Substitutions in a minibinder against a TerB family protein

The target is a TerB family tellurite resistance protein from Gemmatimonadota.

Target sequence: MLDQLRRFIRHRRSVGVAAAPESPHDEIQLAATALLLDLAYADGEFTPDERAHIESALGRHFNLDEPCVNALLTIADRQRREAVDHFHFTRMLNQQLDVGQRVVLAEVMYGVILADGSVRDPESVLLRKLANLLDIAPGYLTEAGKRASEARQAL

Starting minibinder: MTQAERDYRMARRLMVELFREYLRLKRRGRRRAARRILRALLEYLPDLGEAFFAGGKWREFLRLARAIAREAAQ

All structures and binding changes here are computer predictions, not lab measurements.

The first variant is Glu17Asn+Ala69Asp. Glu17, in the binder's helix 1, touches target Met1, and Ala69, in helix 3, rests against target Asp65 and Pro67. The pair comes out far behind the starting design in the prediction. Both positions keep their partners, but Asp69 puts a negative charge beside target Asp65, so repulsion is a plausible contributor. The starting design remains the template, the best design so far.

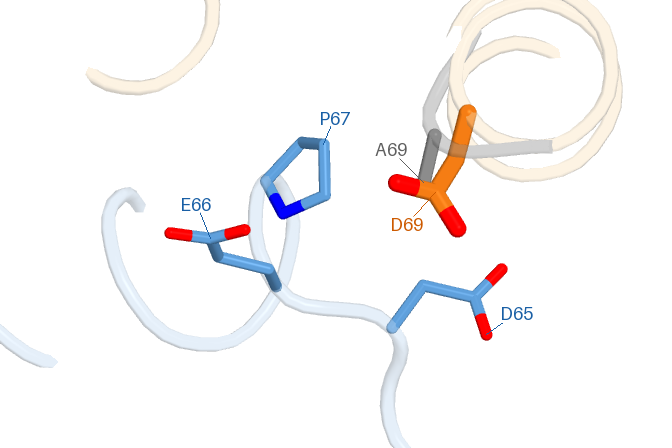
Ala69Asp near target Asp65 and Pro67, with the old side chain gray, the new one orange and target residues blue. These views use one predicted model apiece and draw its polar contacts as dashes; only those that persist from model to model count as bonds in the text.

Arg13Tyr+Ala54Leu replaces a helix 1 arginine with no steady contact and a helix 2 alanine that grazes target Arg12, Ala20 and Pro21. This comes out ahead and becomes the template. Tyr13 reaches target Met1, and Leu54 meets target Ala20. Added hydrophobic contact probably helps, though either substitution could be responsible.

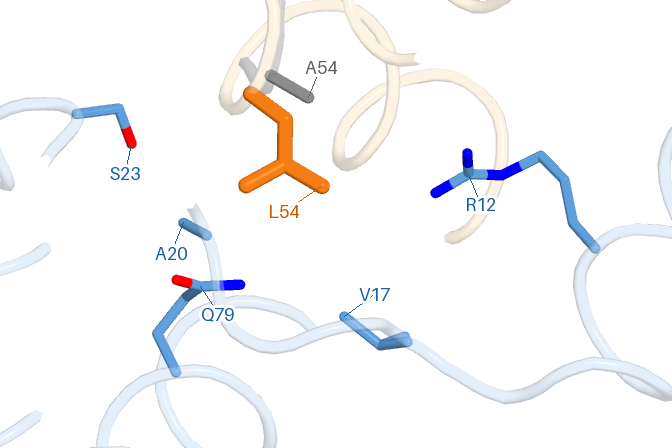
Ala54Leu with target Arg12, Val17 and Ala20.

Tyr44Glu+Leu48Lys+Gly49Arg alters helix 2, where Tyr44 lies against target Leu5, Arg6 and Ile9, Leu48 touches target Leu5, and Gly49 skims target Ile75. The prediction puts it far behind, with no reliable binding pose. Three new charges beside a largely hydrophobic surface may be too costly to bury.

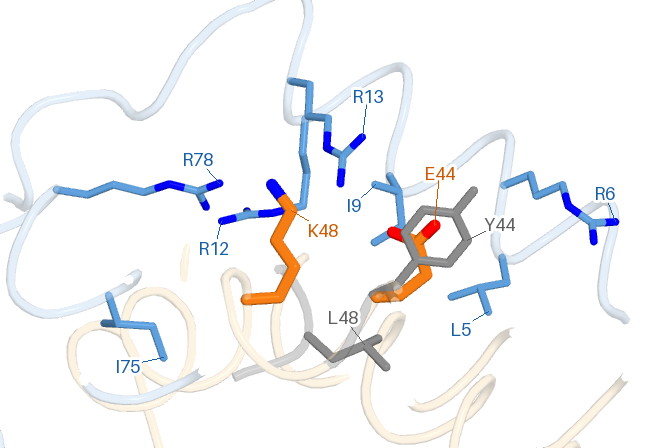
Tyr44Glu and Leu48Lys overlaid on the template's pose, near target Leu5, Arg6 and Ile9.

Next is Glu50Asp+Arg70Ser. Glu50, in helix 2, forms salt bridges with target Arg12 and Arg78 and touches target Val17 and Ile75, while Arg70, in helix 3, hardly reaches target Asp65. The variant falls far behind. Asp50 keeps both salt bridges but loses the two hydrophobic contacts, suggesting that length matters alongside charge, although Ser70 may contribute.

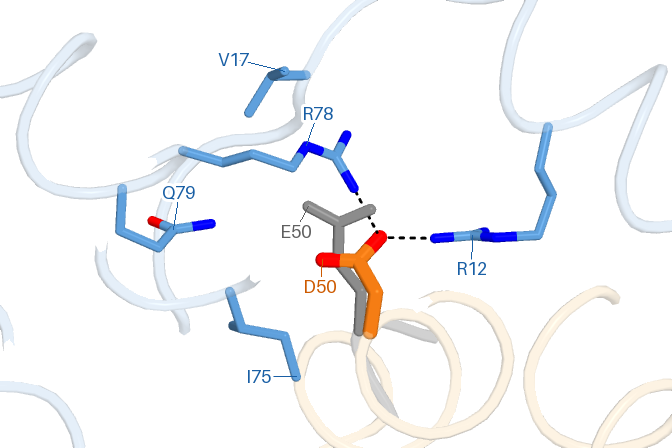
Glu50Asp among target Arg12, Val17, Ile75 and Arg78.

Glu17Arg+Arg59Tyr+Ala65Asp changes the glutamate on target Met1 and two helix 3 residues: Arg59, with no stable partner, and Ala65, which brushes target Cys68. It comes out far behind, and its placement is uncertain. Asp65 on the binder might sit poorly by the nonpolar cysteine, but no contacts confirm that.

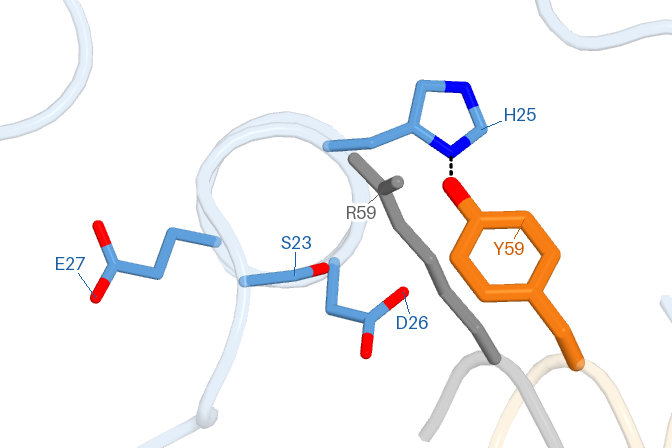
Arg59Tyr near target Ser23, His25, Asp26 and Glu27.

In Glu17Tyr+Pro46Tyr, tyrosines replace the same glutamate and a helix 2 proline nestled against target Ala71 and Thr74. The result is far behind the template, without a dependable pose. A large ring may not fit the proline's space, and losing proline could also change the local backbone.

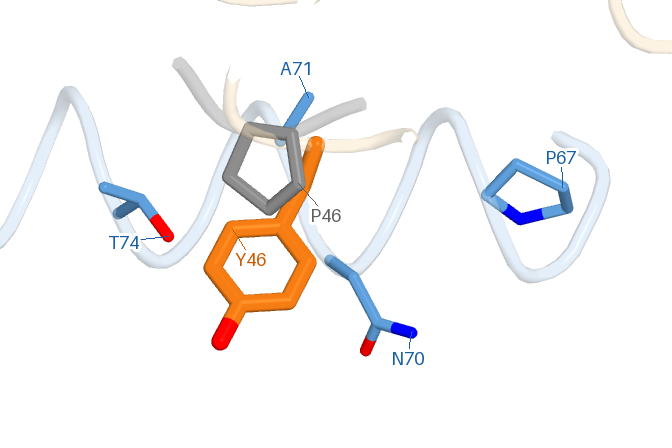
Pro46Tyr beside target Ala71 and Thr74.

Tyr44Asp+Phe53Leu+Gly55Ala works along helix 2. Tyr44 covers target Leu5, Arg6 and Ile9, Phe53 touches target Leu30, Ile75 and Gln79, and Gly55 has no regular contact. This variant comes out ahead in the prediction, and all three substitutions enter the template. Asp44 retains target Leu5 and Ile9, Leu53 retains target Leu30 and Gln79, and binder Asp7 and Leu48 gain contacts. Aspartate may suit the nearby target arginines, and alanine may steady the helix, but neither effect is isolated.

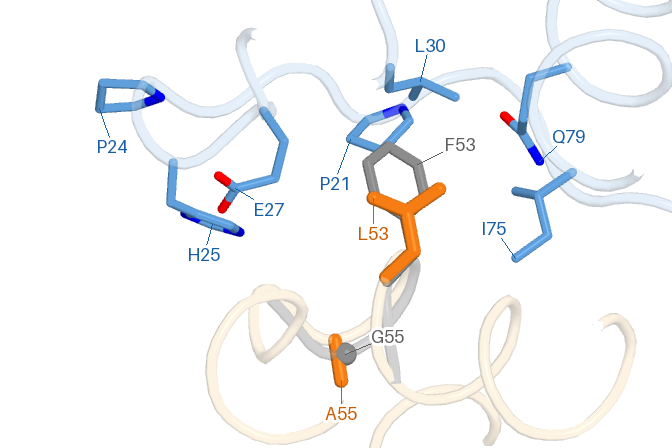
Phe53Leu and Gly55Ala near target Leu30, Ile75 and Gln79.

Met10Leu+Asp44Phe+Leu53Ala+Ala65Leu changes the helix 1 methionine on target Phe8, the newly introduced Asp44 and Leu53, and the alanine near target Cys68. It finishes far behind. Leu10 keeps its partner, Phe44 adds target Arg6 and Leu65 settles on target Cys68, but Ala53 scarcely reaches target Leu30 and Gln79. That lost packing may outweigh the additions.

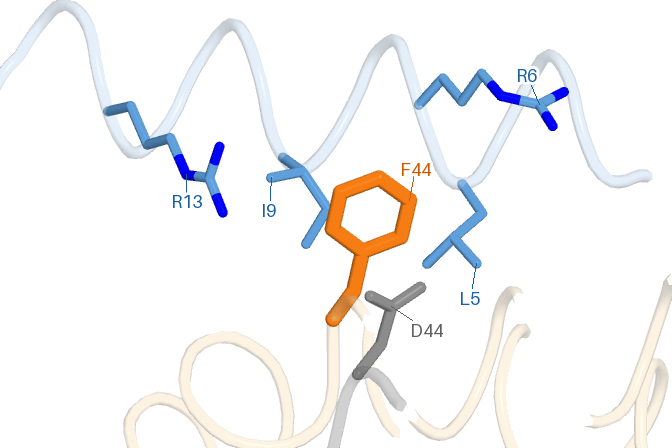
Asp44Phe with target Leu5, Arg6 and Ile9.

Leu48Tyr+Glu50Asp+Ala69Leu involves the leucine on target Leu5 and Phe8, the glutamate between target Arg12 and Arg78, and the alanine on target Asp65 and Pro67. The prediction leaves it far behind and gives no trustworthy pose. Shortening Glu50 is again suspect, and the two larger residues may crowd their sites.

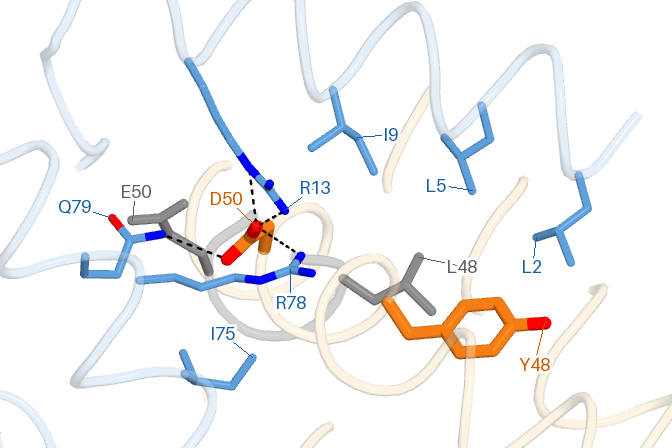
Glu50Asp and Leu48Tyr near target Leu5, Ile9 and Arg78.

Consider Asp7Glu+Pro46Tyr+Ala51Asp+Arg66Ser. Asp7, in helix 1, touches target Phe8 and bonds to target His11 and Arg12, and Pro46 sits on target Ala71 and Thr74. Ala51, in helix 2, grazes target Phe8 and Arg12, while Arg66, in helix 3, hydrogen bonds to the backbone of target Asn63. The combination lands far behind. The pose shifts: Tyr46 moves to target Leu30 and Gln79, Asp51 pairs with target Arg12, Glu7 merely touches that arginine, and Ser66 meets target Pro67. The displacement fits the idea that position 46 has little room.

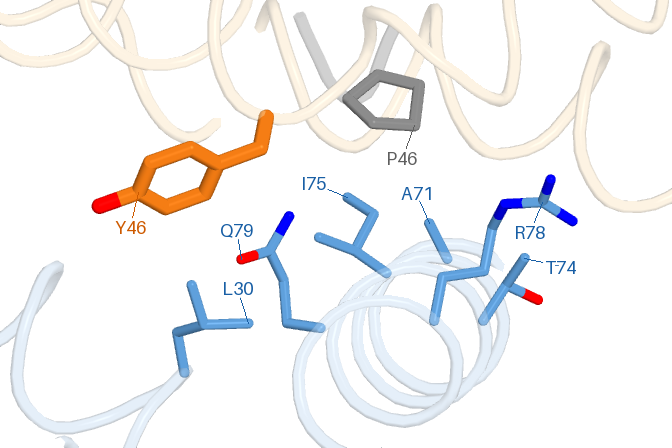
Pro46Tyr with target Leu30, Ala71, Thr74 and Gln79.

Asp7Glu+Leu14His+Leu42Met again changes Asp7, along with a helix 1 leucine on target Gln4, Leu5 and Phe8 and a helix 2 leucine on target Pro67. It comes out behind. His14 and Met42 keep those partners, while Glu7 keeps only its salt bridge to target Arg12. Lost contacts at position 7, or a polar histidine on hydrophobic surface, could explain the decline.

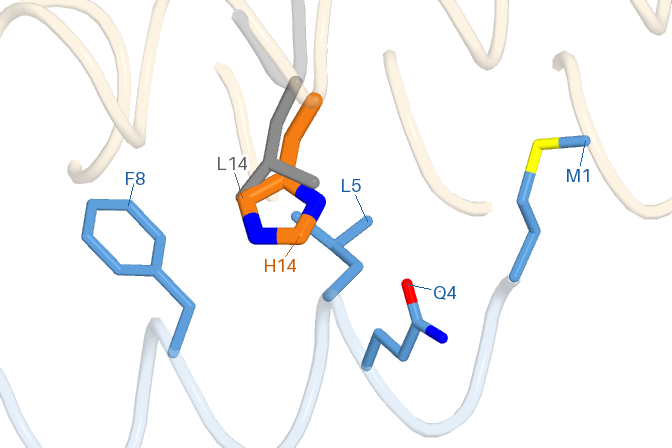
Leu14His against target Gln4, Leu5 and Phe8.

In Ile37Glu+Asp47Asn+Arg59His+Arg66Leu, helix 2 gives up Ile37, just touching target Leu2, and Asp47, which contacts target Ile9 and forms salt bridges with target Arg13 and Arg78. Helix 3 gives up the unpartnered Arg59 and the Arg66 bond to target Asn63. The variant trails far behind, with no settled pose. Neutral asparagine cannot make those salt bridges, one likely cost among several.

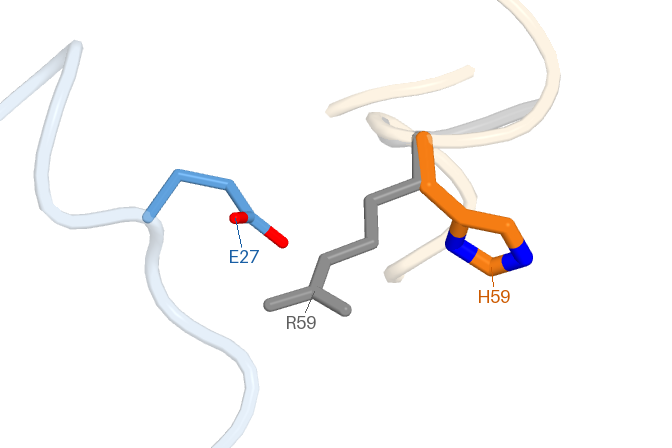
Arg59His overlaid on the template's pose, near target Glu27.

Leu14Tyr+Pro46Ile+Ala55Val+Ala65Ser replaces the leucine on target Leu5 and Phe8, the proline on target Ala71 and Thr74, and two alanines with little or no contact. It too is predicted far behind, and cannot be placed reliably. Extra bulk at 14 and 46 may disturb the fit, and isoleucine and valine favor helices less than alanine does.

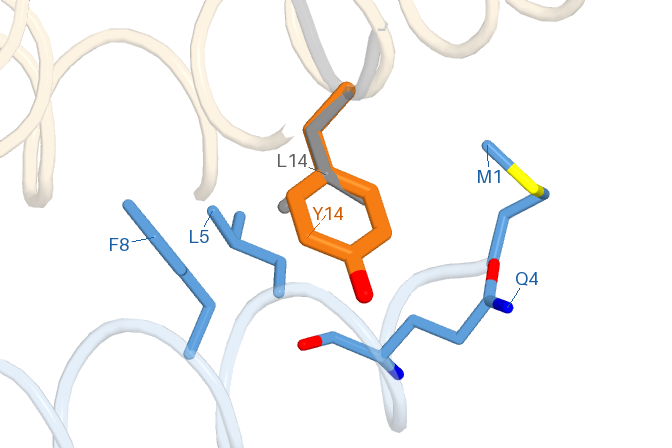
Leu14Tyr overlaid on the template's pose, beside target Gln4, Leu5 and Phe8.

Glu50Arg+Leu54Val+Ala65Tyr reverses the charge between target Arg12 and Arg78. It also changes Leu54, now only skimming the target loop around Ala18 to Pro21, and Ala65 near target Cys68. The prediction places it far behind. Tyr65 reaches target Pro67 and Ala71, but Val54 has no steady contact, and Arg50 loses both salt bridges and sits near target Arg12. The charge reversal is the likeliest cause.

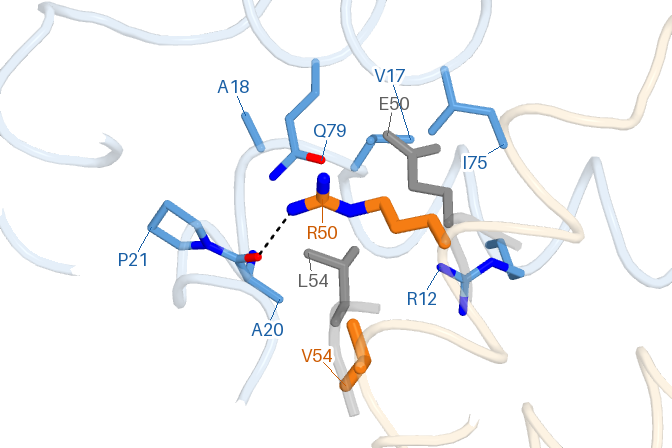
Glu50Arg and Leu54Val near target Arg12, Val17 and Ala20.

Ala40Met+Asp47Gln+Gly49Met+Ala51Tyr changes the aspartate paired with target Arg13 and Arg78, plus three small helix 2 residues that graze target Leu2 and Leu5, Ile75, and Phe8 and Arg12, respectively. It comes out far behind, with no convincing pose. Removing the charge and crowding the helix face are both plausible reasons.

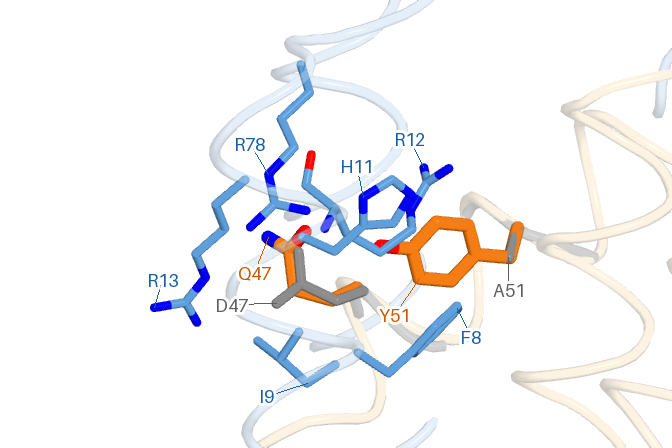
Asp47Gln and Ala51Tyr overlaid on the template's pose, near target Phe8, Arg12, Arg13 and Arg78.

Leu14Asn+Ile37Arg+Leu62Tyr replaces Leu14 on target Leu5 and Phe8, Ile37 near target Leu2, and Leu62, in helix 3, on target Leu64. This one ends up far behind, its pose unresolved. Polar asparagine probably covers the hydrophobic patch poorly, though the other two substitutions may matter as well.

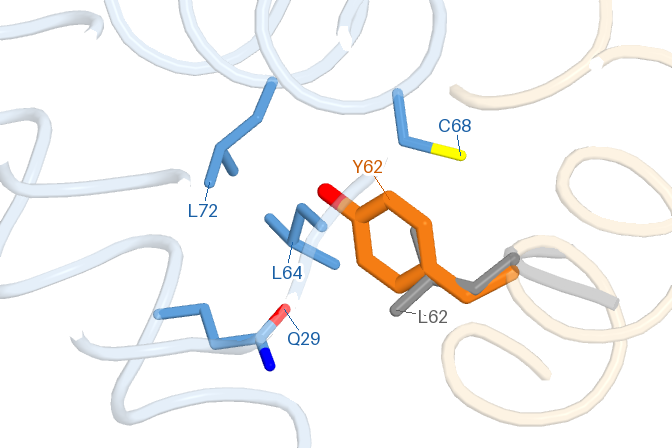
Leu62Tyr near target Leu64, Cys68 and Leu72.

Glu5Gln+Trp58Phe changes a helix 1 glutamate without a steady partner and a helix 3 tryptophan that hydrogen bonds to target Gln29 and rests on target Leu72 and Ile75. It comes out about level, so the template stays. Gln5 remains unpartnered, while Phe58 loses the hydrogen bond, keeps the hydrophobic contacts and adds target Asp26. That bond therefore seems dispensable.

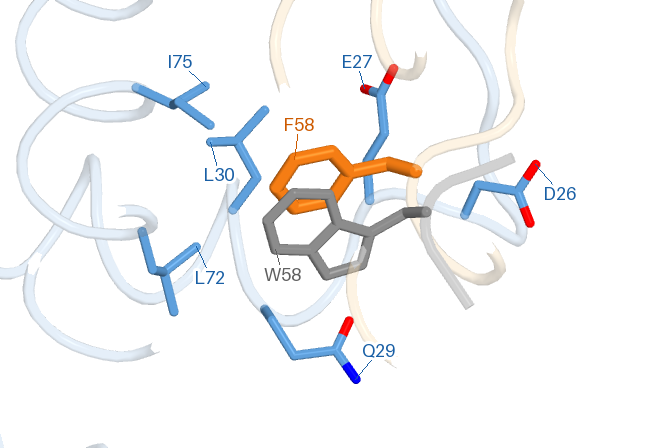
Trp58Phe among target Asp26, Gln29, Leu72 and Ile75.

Glu5Gln+Leu54Tyr+Trp58Phe+Leu62Gln repeats that pair and also replaces Leu54, at the edge of the target loop, and Leu62, on target Leu64. It comes out ahead in the prediction and becomes the template. Tyr54 spreads across target Val17, Ala18, Ala20, Pro21 and Leu30, and hydrogen bonds to target Gln79 and, backbone to backbone, Glu22. Gln62 keeps target Leu64 and bonds to the backbone of target Asn63 and Asp65. Gln5 bonds to target Glu22, and Phe58 lies on target Leu64, Cys68 and Leu72. Since the repeated pair was neutral alone, the gain probably depends on Tyr54, Gln62 or both.

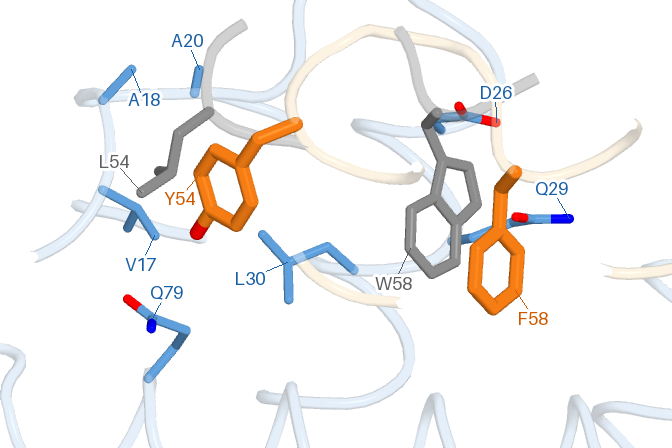
Leu54Tyr and Trp58Phe with target Val17, Ala20, Asp26, Leu30 and Gln79.

That variant is the best overall, far ahead of the start and with a confidently predicted interface. It carries Glu5Gln+Arg13Tyr+Tyr44Asp+Phe53Leu+Ala54Tyr+Gly55Ala+Trp58Phe+Leu62Gln.

Final sequence: MTQAQRDYRMARYLMVELFREYLRLKRRGRRRAARRILRALLEDLPDLGEAFLYAGKFREFQRLARAIAREAAQ

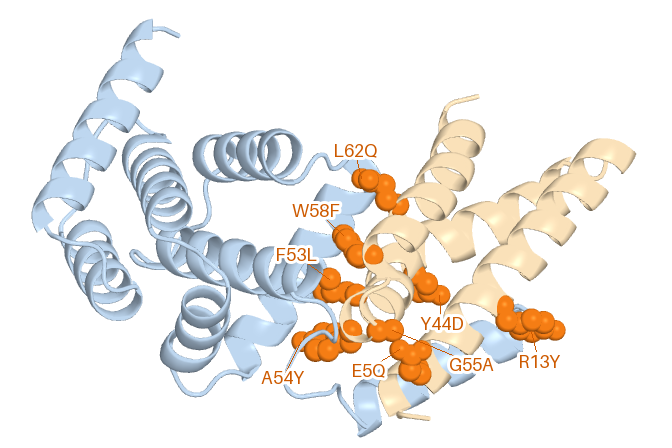
The final complex, with the target pale blue, the binder pale orange and side chains that differ from the start as orange spheres.

For this target, the predictions favor hydrophobic cover over its Met1, Leu2, Leu5, Phe8 and Ile9, supplied by binder Met10, Tyr13, Leu14, Leu18 and Leu48. They favor acidic residues facing its Arg12, Arg13 and Arg78: binder Asp7, Asp47 and the longer Glu50. On the binder they also favor a compact proline at 46, leucine at 53, tyrosine at 54 against the target loop, an aromatic ring at 58, and glutamine at 62 to reach exposed target backbone.

Most substitutions were tested in groups, so the cautions are inferences. The predictions argue against polar or bulkier replacements for binder Leu14 and Leu48, larger residues at 46, neutralizing Asp47, shortening or reversing Glu50, trimming position 53 to alanine, and placing an acid at 69 beside target Asp65.